# Fitting a helical minibinder to a rubrerythrin-domain protein

The site poses a mixed chemical problem: aromatic and aliphatic side chains lie along its helices, flanked by acidic and basic ones. A binder has to cover the greasy surface without crowding it, while placing its own charges near suitable partners. The target is a rubrerythrin diiron-binding domain-containing protein from unclassified candidate division NC10, and the binder is an 87-residue minibinder that meets it with two helices. All structures and effects here are computed, not measured.

Target sequence: MKTQDALSLLIALEERVARVYFHFFRTFRDDRDIARCWWDMARDEYGHVGILKMVRDLVSPEAEAGQIGARLWSLVDVVERCEQEAAAVETLGRALELAIRLESSEMDALGHRIVQSLRSELPEGAARPFVAADAHCQRLVEAAGKIPDLNLRQRLEAMLGGAKGR

Starting binder: MDDKDFEKLQKQMVKLADKYAPDLKKIVKDEKQKKSSKNPKEYSKKLFKKFRKFFKKLDRLMDDFYDDFEDDDEDDDDDDDDDDDDD

Modelled complex:
């Protein structure tokens, strides 16, 4: 897979994830803090889209993505399943479970690797947006704190604690 | 607040990213053509400034759209008589 094709696929996946988070923004708009959480999650995904689009124009047409290409294809299935499930979400707990699945995927790590592989062409820090996964986890922990069912809340928080190292 | 509003935002986001991509490409091209070859740190600063400008513009775009949910201006689409919650 060419690096430009890998970037195009990753851009499409990030746009689809942003759309999931906007759907959650709409679904939970009656709670202002929760709606803001989903808005900020979507904004971060659009930040990734912009960086990847700008980077794609800098990549040599001959560059190969190597092992990243095969791992990107496995992400397509994850995103598609999350999109399908998100359409039927009516509770915050279900939305958080799906967001945790998306945030536990390798999407941000693969974006980071691609941008870092271009460090001879890019300024230091250009890959920094892809390492903001801890900020997403913190937003999701705060949202989970609004879950009234204590057992569900504790499970979601435990899942987020296991995902934050990613 | 509805699917059309989010499609407008997504289109504006794409336009914003596409607007900055030629600027980055020009900076890289100028560096290769000796305009900045004497100072690699200056080259890196130029690229970093473009990324920061993009993020500032993105934040403003997102904040303007968020505020429009309270202020209704651009998405008033009179064709929708929109406060209509007719979903």
């Amino acid at each position: 897979m060419k690096t430009q094709d890998a970037l195009s696929l990753l851009i499409a996946l990030e746009e689809r994830v942003a759309r999931v988070y906007f759907h959650f923004f709409r679904t939970f708009r009656d709670d202002r803090d929760i709606a803001r959480c989903w808005w900020d999650m979507a904004r971060d995904e659009y930040g990734h889209v912009g960086i990847l689009k700008m980077v794609r124009d800098l990549v040599s047409p001959e560059a190969e993505a190597g092992q990243i290409g095969a791992r990107l294809w496995s992400l397509v299935d994850v995103v598609e399943r999350c999109e399908q499930e998100a359409a039927a979400v009516e509770t915050l707990g279900r939305a958080l479970e799906l967001a945790i699945r998306l945030e536990s995927s390798e999407m941000d790590a693969l974006g980071h690797r691609i941008v870092q592989s271009l460090r001879s062409e890019l300024p230091e820090g250009a890959a920094r947006p892809f390492v903001a996964a801890d900020a997403h986890c913190q937003r999701l922990v705060e949202a989970a704190g609004k879950i009234p069912d204590l057992n569900l809340r504790q499970r979601l928080e435990a899942m987020l604690g296991g995902a934050k190292g990613r | 607040m509805d699917d059309k509003d989010f499609e407008k935002l997504q289109k504006q986001m794409v336009k914003l990213a596409d607007k900055y991509a030629p600027d980055l490409k020009k900076i890289v091209k100028d560096e290769k053509q000796k305009k900045s070859s004497k100072n690699p740190k200056e080259y890196s600063k130029k690229l970093f400034k473009k990324f920061r400008k993009f993020f500032k513009k993105l934040d403003r775009l997102m904040d303007d759209f968020y505020d429009d949910f309270e202020d209704d201006d651009e998405d008033d689409d009179d064709d929708d008589d929109d406060d209509d919650d007719d979903d």

Each round mutates the running best, which is initially the starting binder.

## The edges of the site

Round 1 makes Y43L in helix 2, where the tyrosine hydrogen-bonds to the backbone of target E121. This binder is predicted to match the running best. Leucine only grazes that residue, so the hydrogen bond appears dispensable. The tyrosine stays.

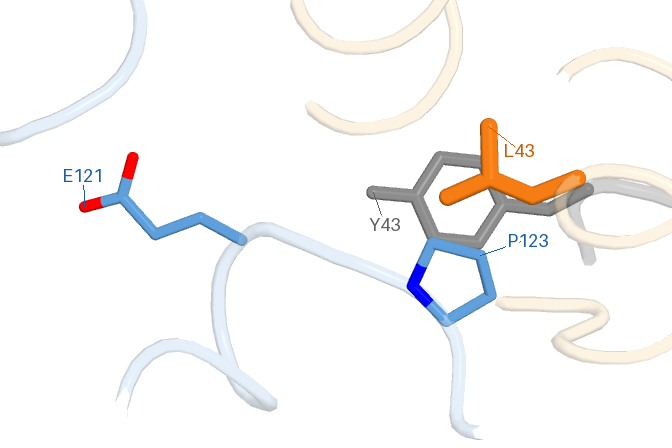
Y43L near target E121 and P123, with the old binder overlaid on the new pose, the old side chain gray, the new one orange and target residues blue. The close-ups each come from a single predicted structure, whose polar contacts are dashed; the discussion ignores those that don't recur across predictions.

Round 2 tries D3E in helix 1, where the aspartate forms a salt bridge with target R26. The mutation reads as a non-event for predicted binding and is not kept. Glutamate hardly reaches the arginine, suggesting that this ion pair contributes little.

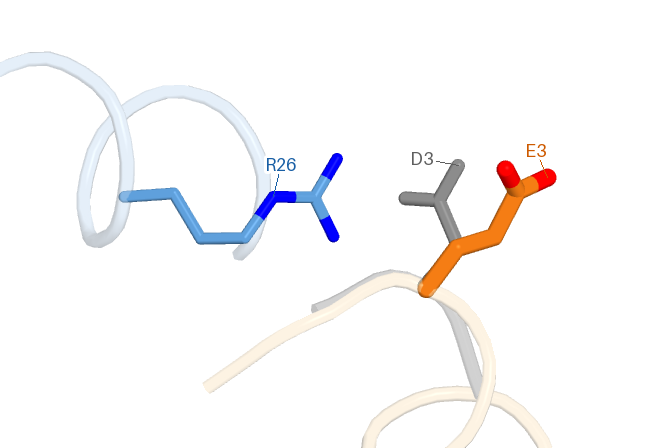
D3E beside target R26.

## The surface around target M54

Round 3 introduces L24K, replacing a helix 1 leucine that rests on target M54. The change lowers predicted affinity and is dropped. Lysine lies against target D57 instead, and binder V28 loses target L58. Giving up hydrophobic cover for a charge that forms no salt bridge probably explains the loss.

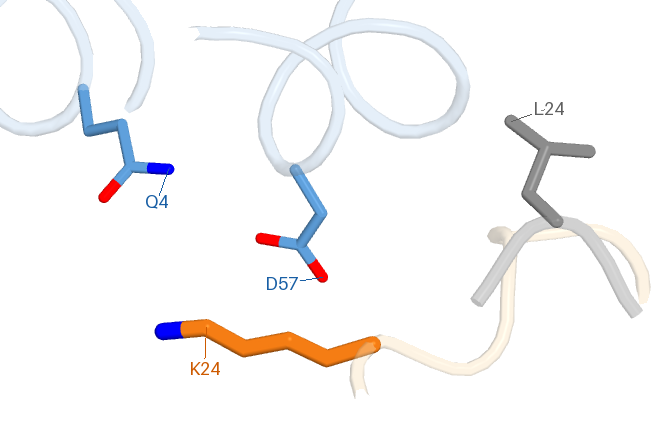
L24K with target Q4 and D57, the old binder overlaid on the new pose.

Round 4 makes F51V in helix 2, where the ring touches target I51, M54, L122, P123 and A126. The variant is predicted to bind more avidly and becomes the running best. Valine just brushes target I51, while binder M62 gains a backbone hydrogen bond to target W39. The ring may have been too bulky for the helix to settle, despite its many contacts.

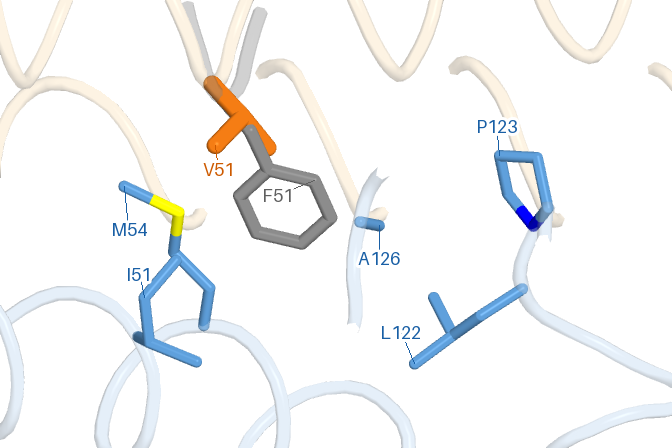
F51V among target I51, M54, L122, P123 and A126.

Round 5 pairs F48L with F54W in helix 2. The first ring lies on target G125, the second on target G50 and M54. Relative to the running best, the modelled interaction is weaker, and neither is kept. Leucine adds target P123 and tryptophan adds target G47, while binder A17 loses target K53. Crowding is plausible, but this round cannot separate the mutations.

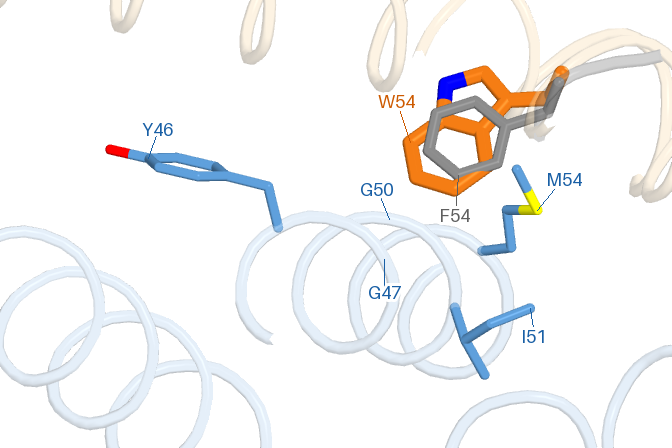
F54W against target Y46, G47, G50, I51 and M54.

Round 6 tests Y43N, again replacing the tyrosine bonded to the backbone of target E121. This binder is predicted to underperform the running best and is set aside. Asparagine makes no lasting target contact. Since leucine was tolerated, size or hydrophobic character may matter more here than hydrogen bonding.

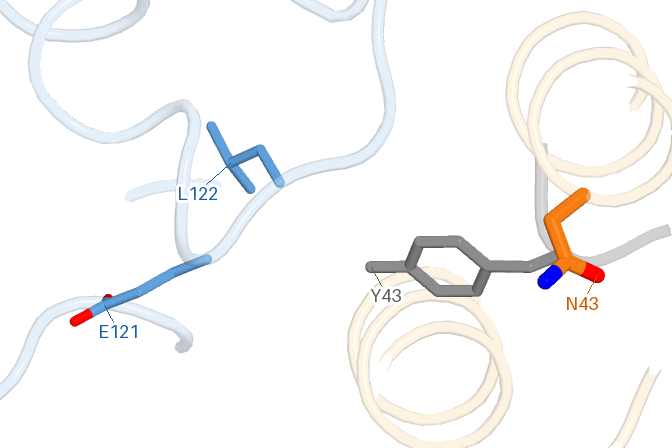
Y43N near target E121 and L122.

## The aromatic patch and its neighbors

Round 7 makes M1F at the binder's N-terminus, where methionine touches target F22, F25 and R26. Predicted binding is essentially unchanged, so methionine stays. The ring keeps those partners and adds target W39, but extra contact from a potentially mobile terminus may be worth little.

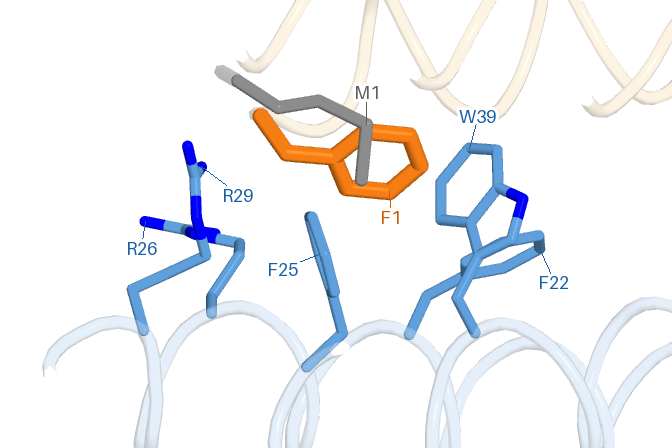
M1F with target F22, F25, R26, R29 and W39.

Round 8 tries Y66W in helix 2, where tyrosine sits against target F25, R36 and W39. The change leaves computed affinity about the same and is not adopted. Tryptophan holds the same partners and reaches target A35, so either aromatic seems to cover this patch adequately.

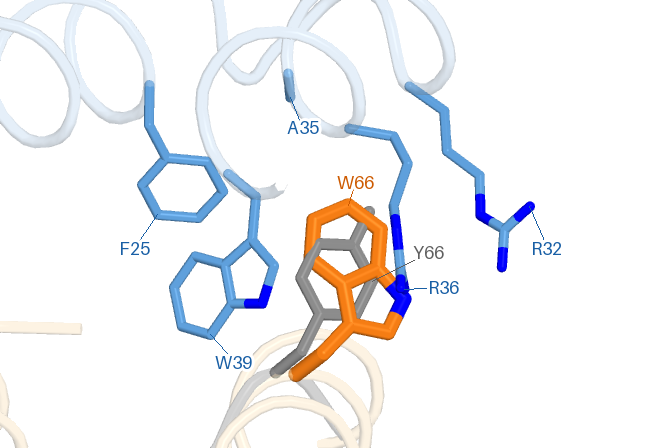
Y66W with target F25, R32, A35, R36 and W39.

Round 9 combines F6V and A21V in helix 1. The phenylalanine touches target R19 and F22, and the alanine target M54. The variant is expected to bind more avidly, and both mutations enter the running best. Binder V6 keeps the ring's partners, V21 adds target D57, and M62 gains target Y46. The helix may sit more snugly, though neither mutation can be credited alone.

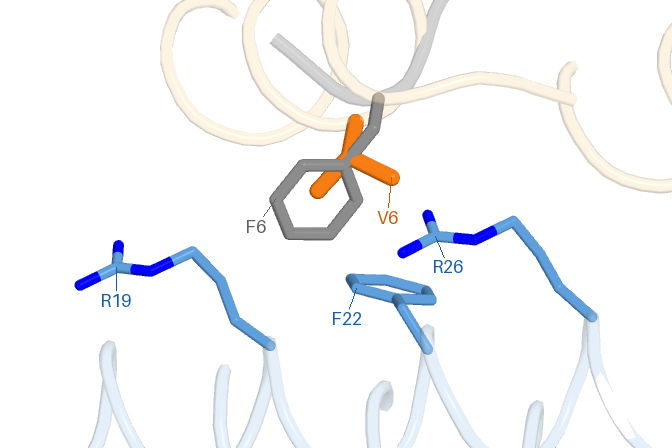
F6V with target R19, F22 and R26.

## The target's P123 loop and the Y46 flank

Round 10 tests F48L alone, replacing the ring on target G125. The modelled interaction is neither stronger nor weaker, and phenylalanine stays. Leucine again touches target P123 and G125. This points to F54W as the likelier problem in round 5, although the background has since changed.

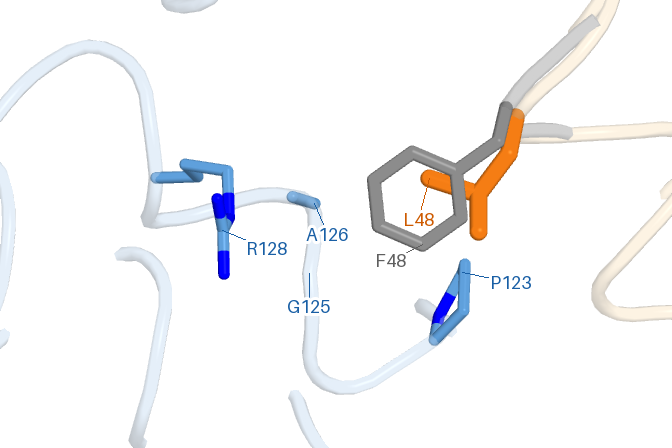
F48L with target P123, G125, A126 and R128.

Round 11 makes M13R in helix 1, where methionine contacts target Y46 and V49. This binder is predicted to outperform the running best and replaces it. Arginine stays against target Y46 and forms a salt bridge with target E15, while binder K25 pairs with target D57. Its long stem probably preserves the packing while its tip supplies a complementary charge.

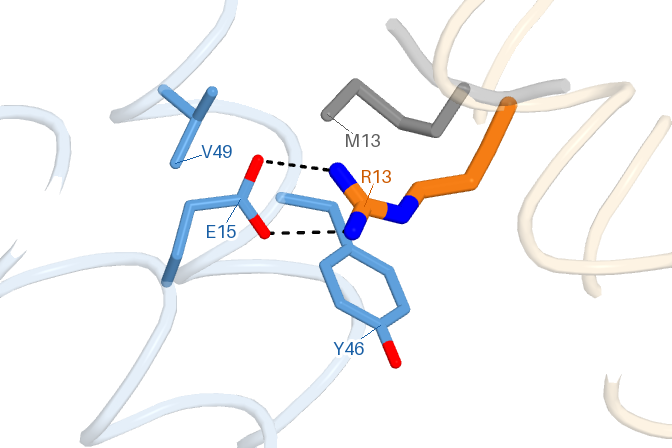
M13R with target E15, Y46 and V49.

## The basic rim and target W39

Round 12 repeats D3E on the updated binder, whose aspartate still pairs with target R26. The mutation is neutral for predicted binding and is not kept. This time glutamate retains the salt bridge, while binder E70 loses its own with target R32. Either acid appears to serve.

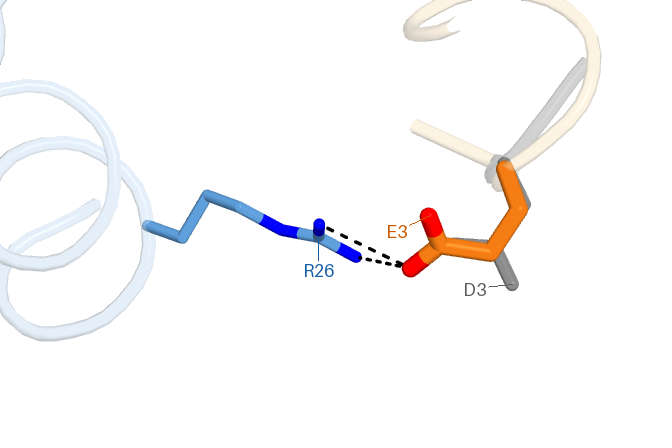
D3E next to target R26.

Round 13 couples S44Y with M62T in helix 2. Serine skims target P123, and methionine nestles against target W39, R43 and Y46. Predicted affinity falls sharply, and both are discarded. The binder can no longer be placed reliably, so there are no contacts to explain the loss. Added bulk at one position or lost reach at the other could be responsible.

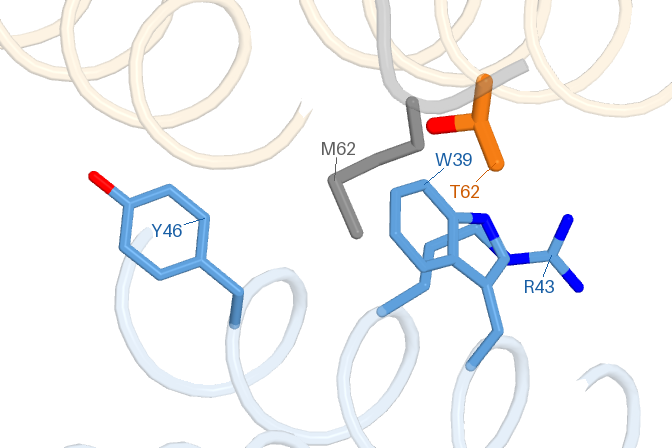
M62T with target W39, R43 and Y46.

Round 14 combines M62I and E70W, replacing the same methionine and the glutamate paired with target R32. The variant is predicted to bind far less avidly and is dropped. Again its placement is uncertain. That salt bridge vanished harmlessly in round 12, which casts suspicion on the branched isoleucine, but the new tryptophan could also interfere.

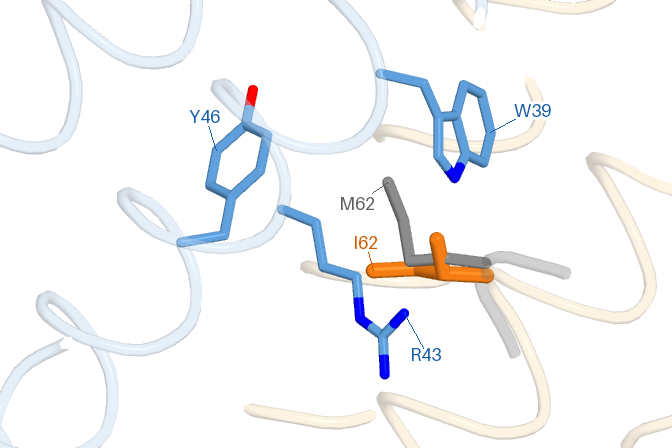
M62I with target W39, R43 and Y46.

## Along both helices

Round 15 tries V6Y, where valine touches target F22. The modelled interaction is about as strong as before, and valine stays. Tyrosine keeps the same partner. A ring evidently fits, so shrinking this position may not be what helped in round 9.

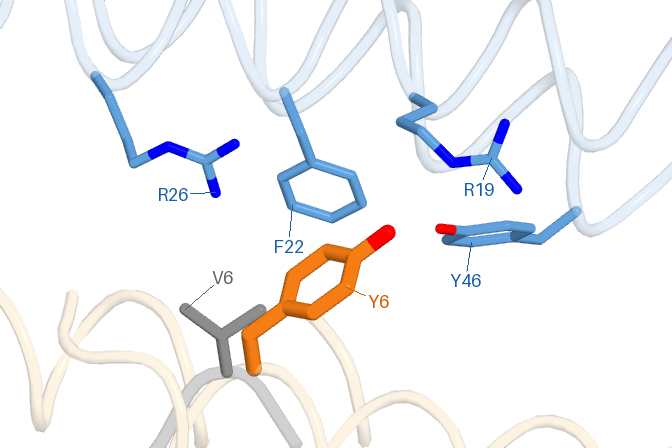
V6Y with target R19, F22, R26 and Y46.

Round 16 makes V28Y in helix 1, where valine meets target L58. This binder is predicted to underperform the running best by a wide margin and is not kept. Tyrosine still touches that leucine, but the binder moves, breaking the bonds from its Q10 to target Y46 and its R13 to target E15. The ring probably needs more room than this spot offers.

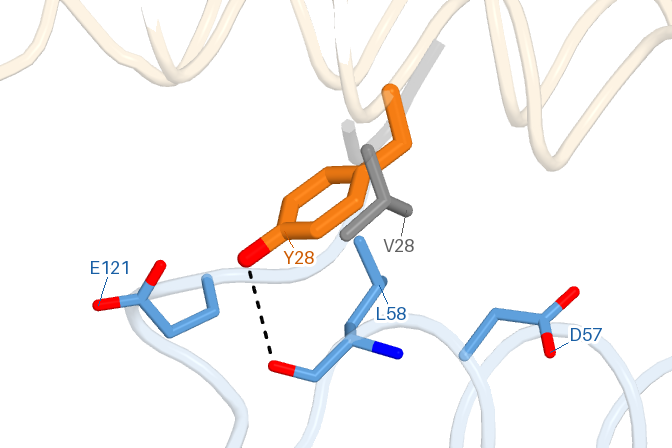
V28Y with target D57, L58 and E121, the old binder overlaid on the new pose.

Round 17 pairs S44D with M62L, replacing the serine near target P123 and the methionine on target W39, R43 and Y46. The pair is a large loss for predicted binding and is discarded. Aspartate lands near target E124, leucine misses target Y46, and the binder sits differently. Charge repulsion and poorer packing are both plausible causes.

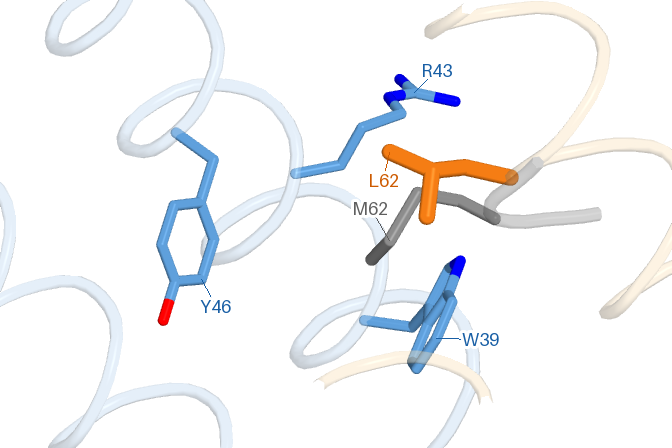
M62L with target W39, R43 and Y46.

Round 18 tests D73Y in helix 2, where aspartate only grazes target R29. Computed affinity is about the same, so aspartate stays. Tyrosine hydrogen-bonds to the backbone of target R29 and lies against it and target R32, while binder M1 loses target F22. Gain and loss may cancel.

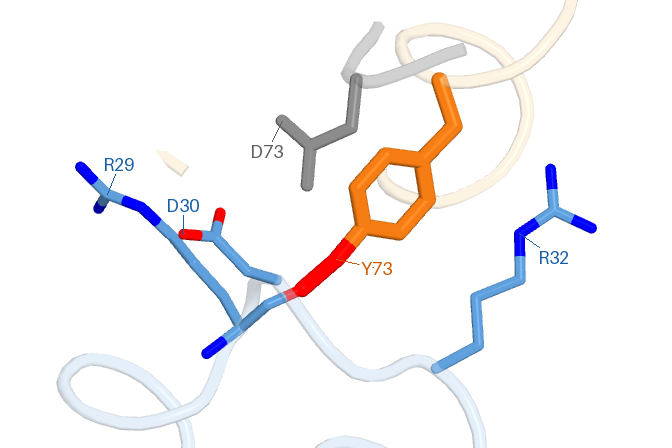
D73Y with target R29, D30 and R32.

## What the target wants

The overall best carries F6V, M13R, A21V and F51V. It is predicted to bind far better than the starting design, with a confidently modelled interface.

Final binder: MDDKDVEKLQKQRVKLADKYVPDLKKIVKDEKQKKSSKNPKEYSKKLFKKVRKFFKKLDRLMDDFYDDFEDDDEDDDDDDDDDDDDD

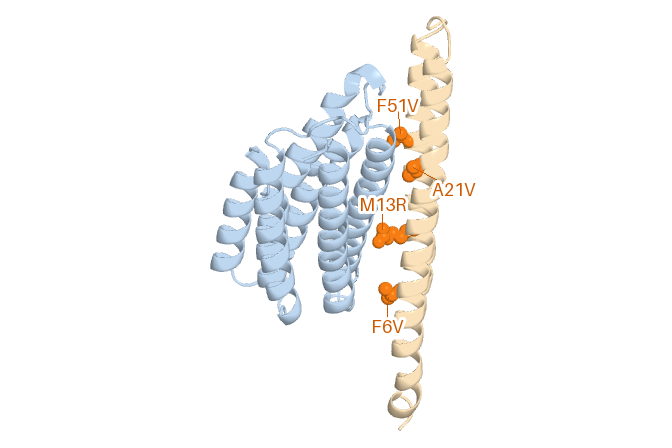
The final complex, with the target pale blue, the binder pale orange and side chains that differ from the start as orange spheres.

The predictions favor close-fitting hydrophobic side chains along the middle of the site: binder V21, L24 and F54 over target M54, V28 against target L58, and valine in place of a ring at binder position 51. Binder F65, Y66 and F69 cover target W39 and its surroundings. Binder M62 looks worth preserving, since every variant replacing it fares far worse, though each carries a second mutation.

At the flanks, the predictions favor arginine at binder position 13, spanning target Y46 and E15, and tyrosine or leucine at 43. Binder positions 1, 3, 6, 48, 66 and 73 tolerate the alternatives tried without benefit.

They disfavor lysine at binder position 24, tyrosine at 28, asparagine at 43 and probably tryptophan at 54. Bulk or negative charge at 44 is suspect but never isolated. Throughout, fit and charge complementarity appear to matter more than simply touching more of the target.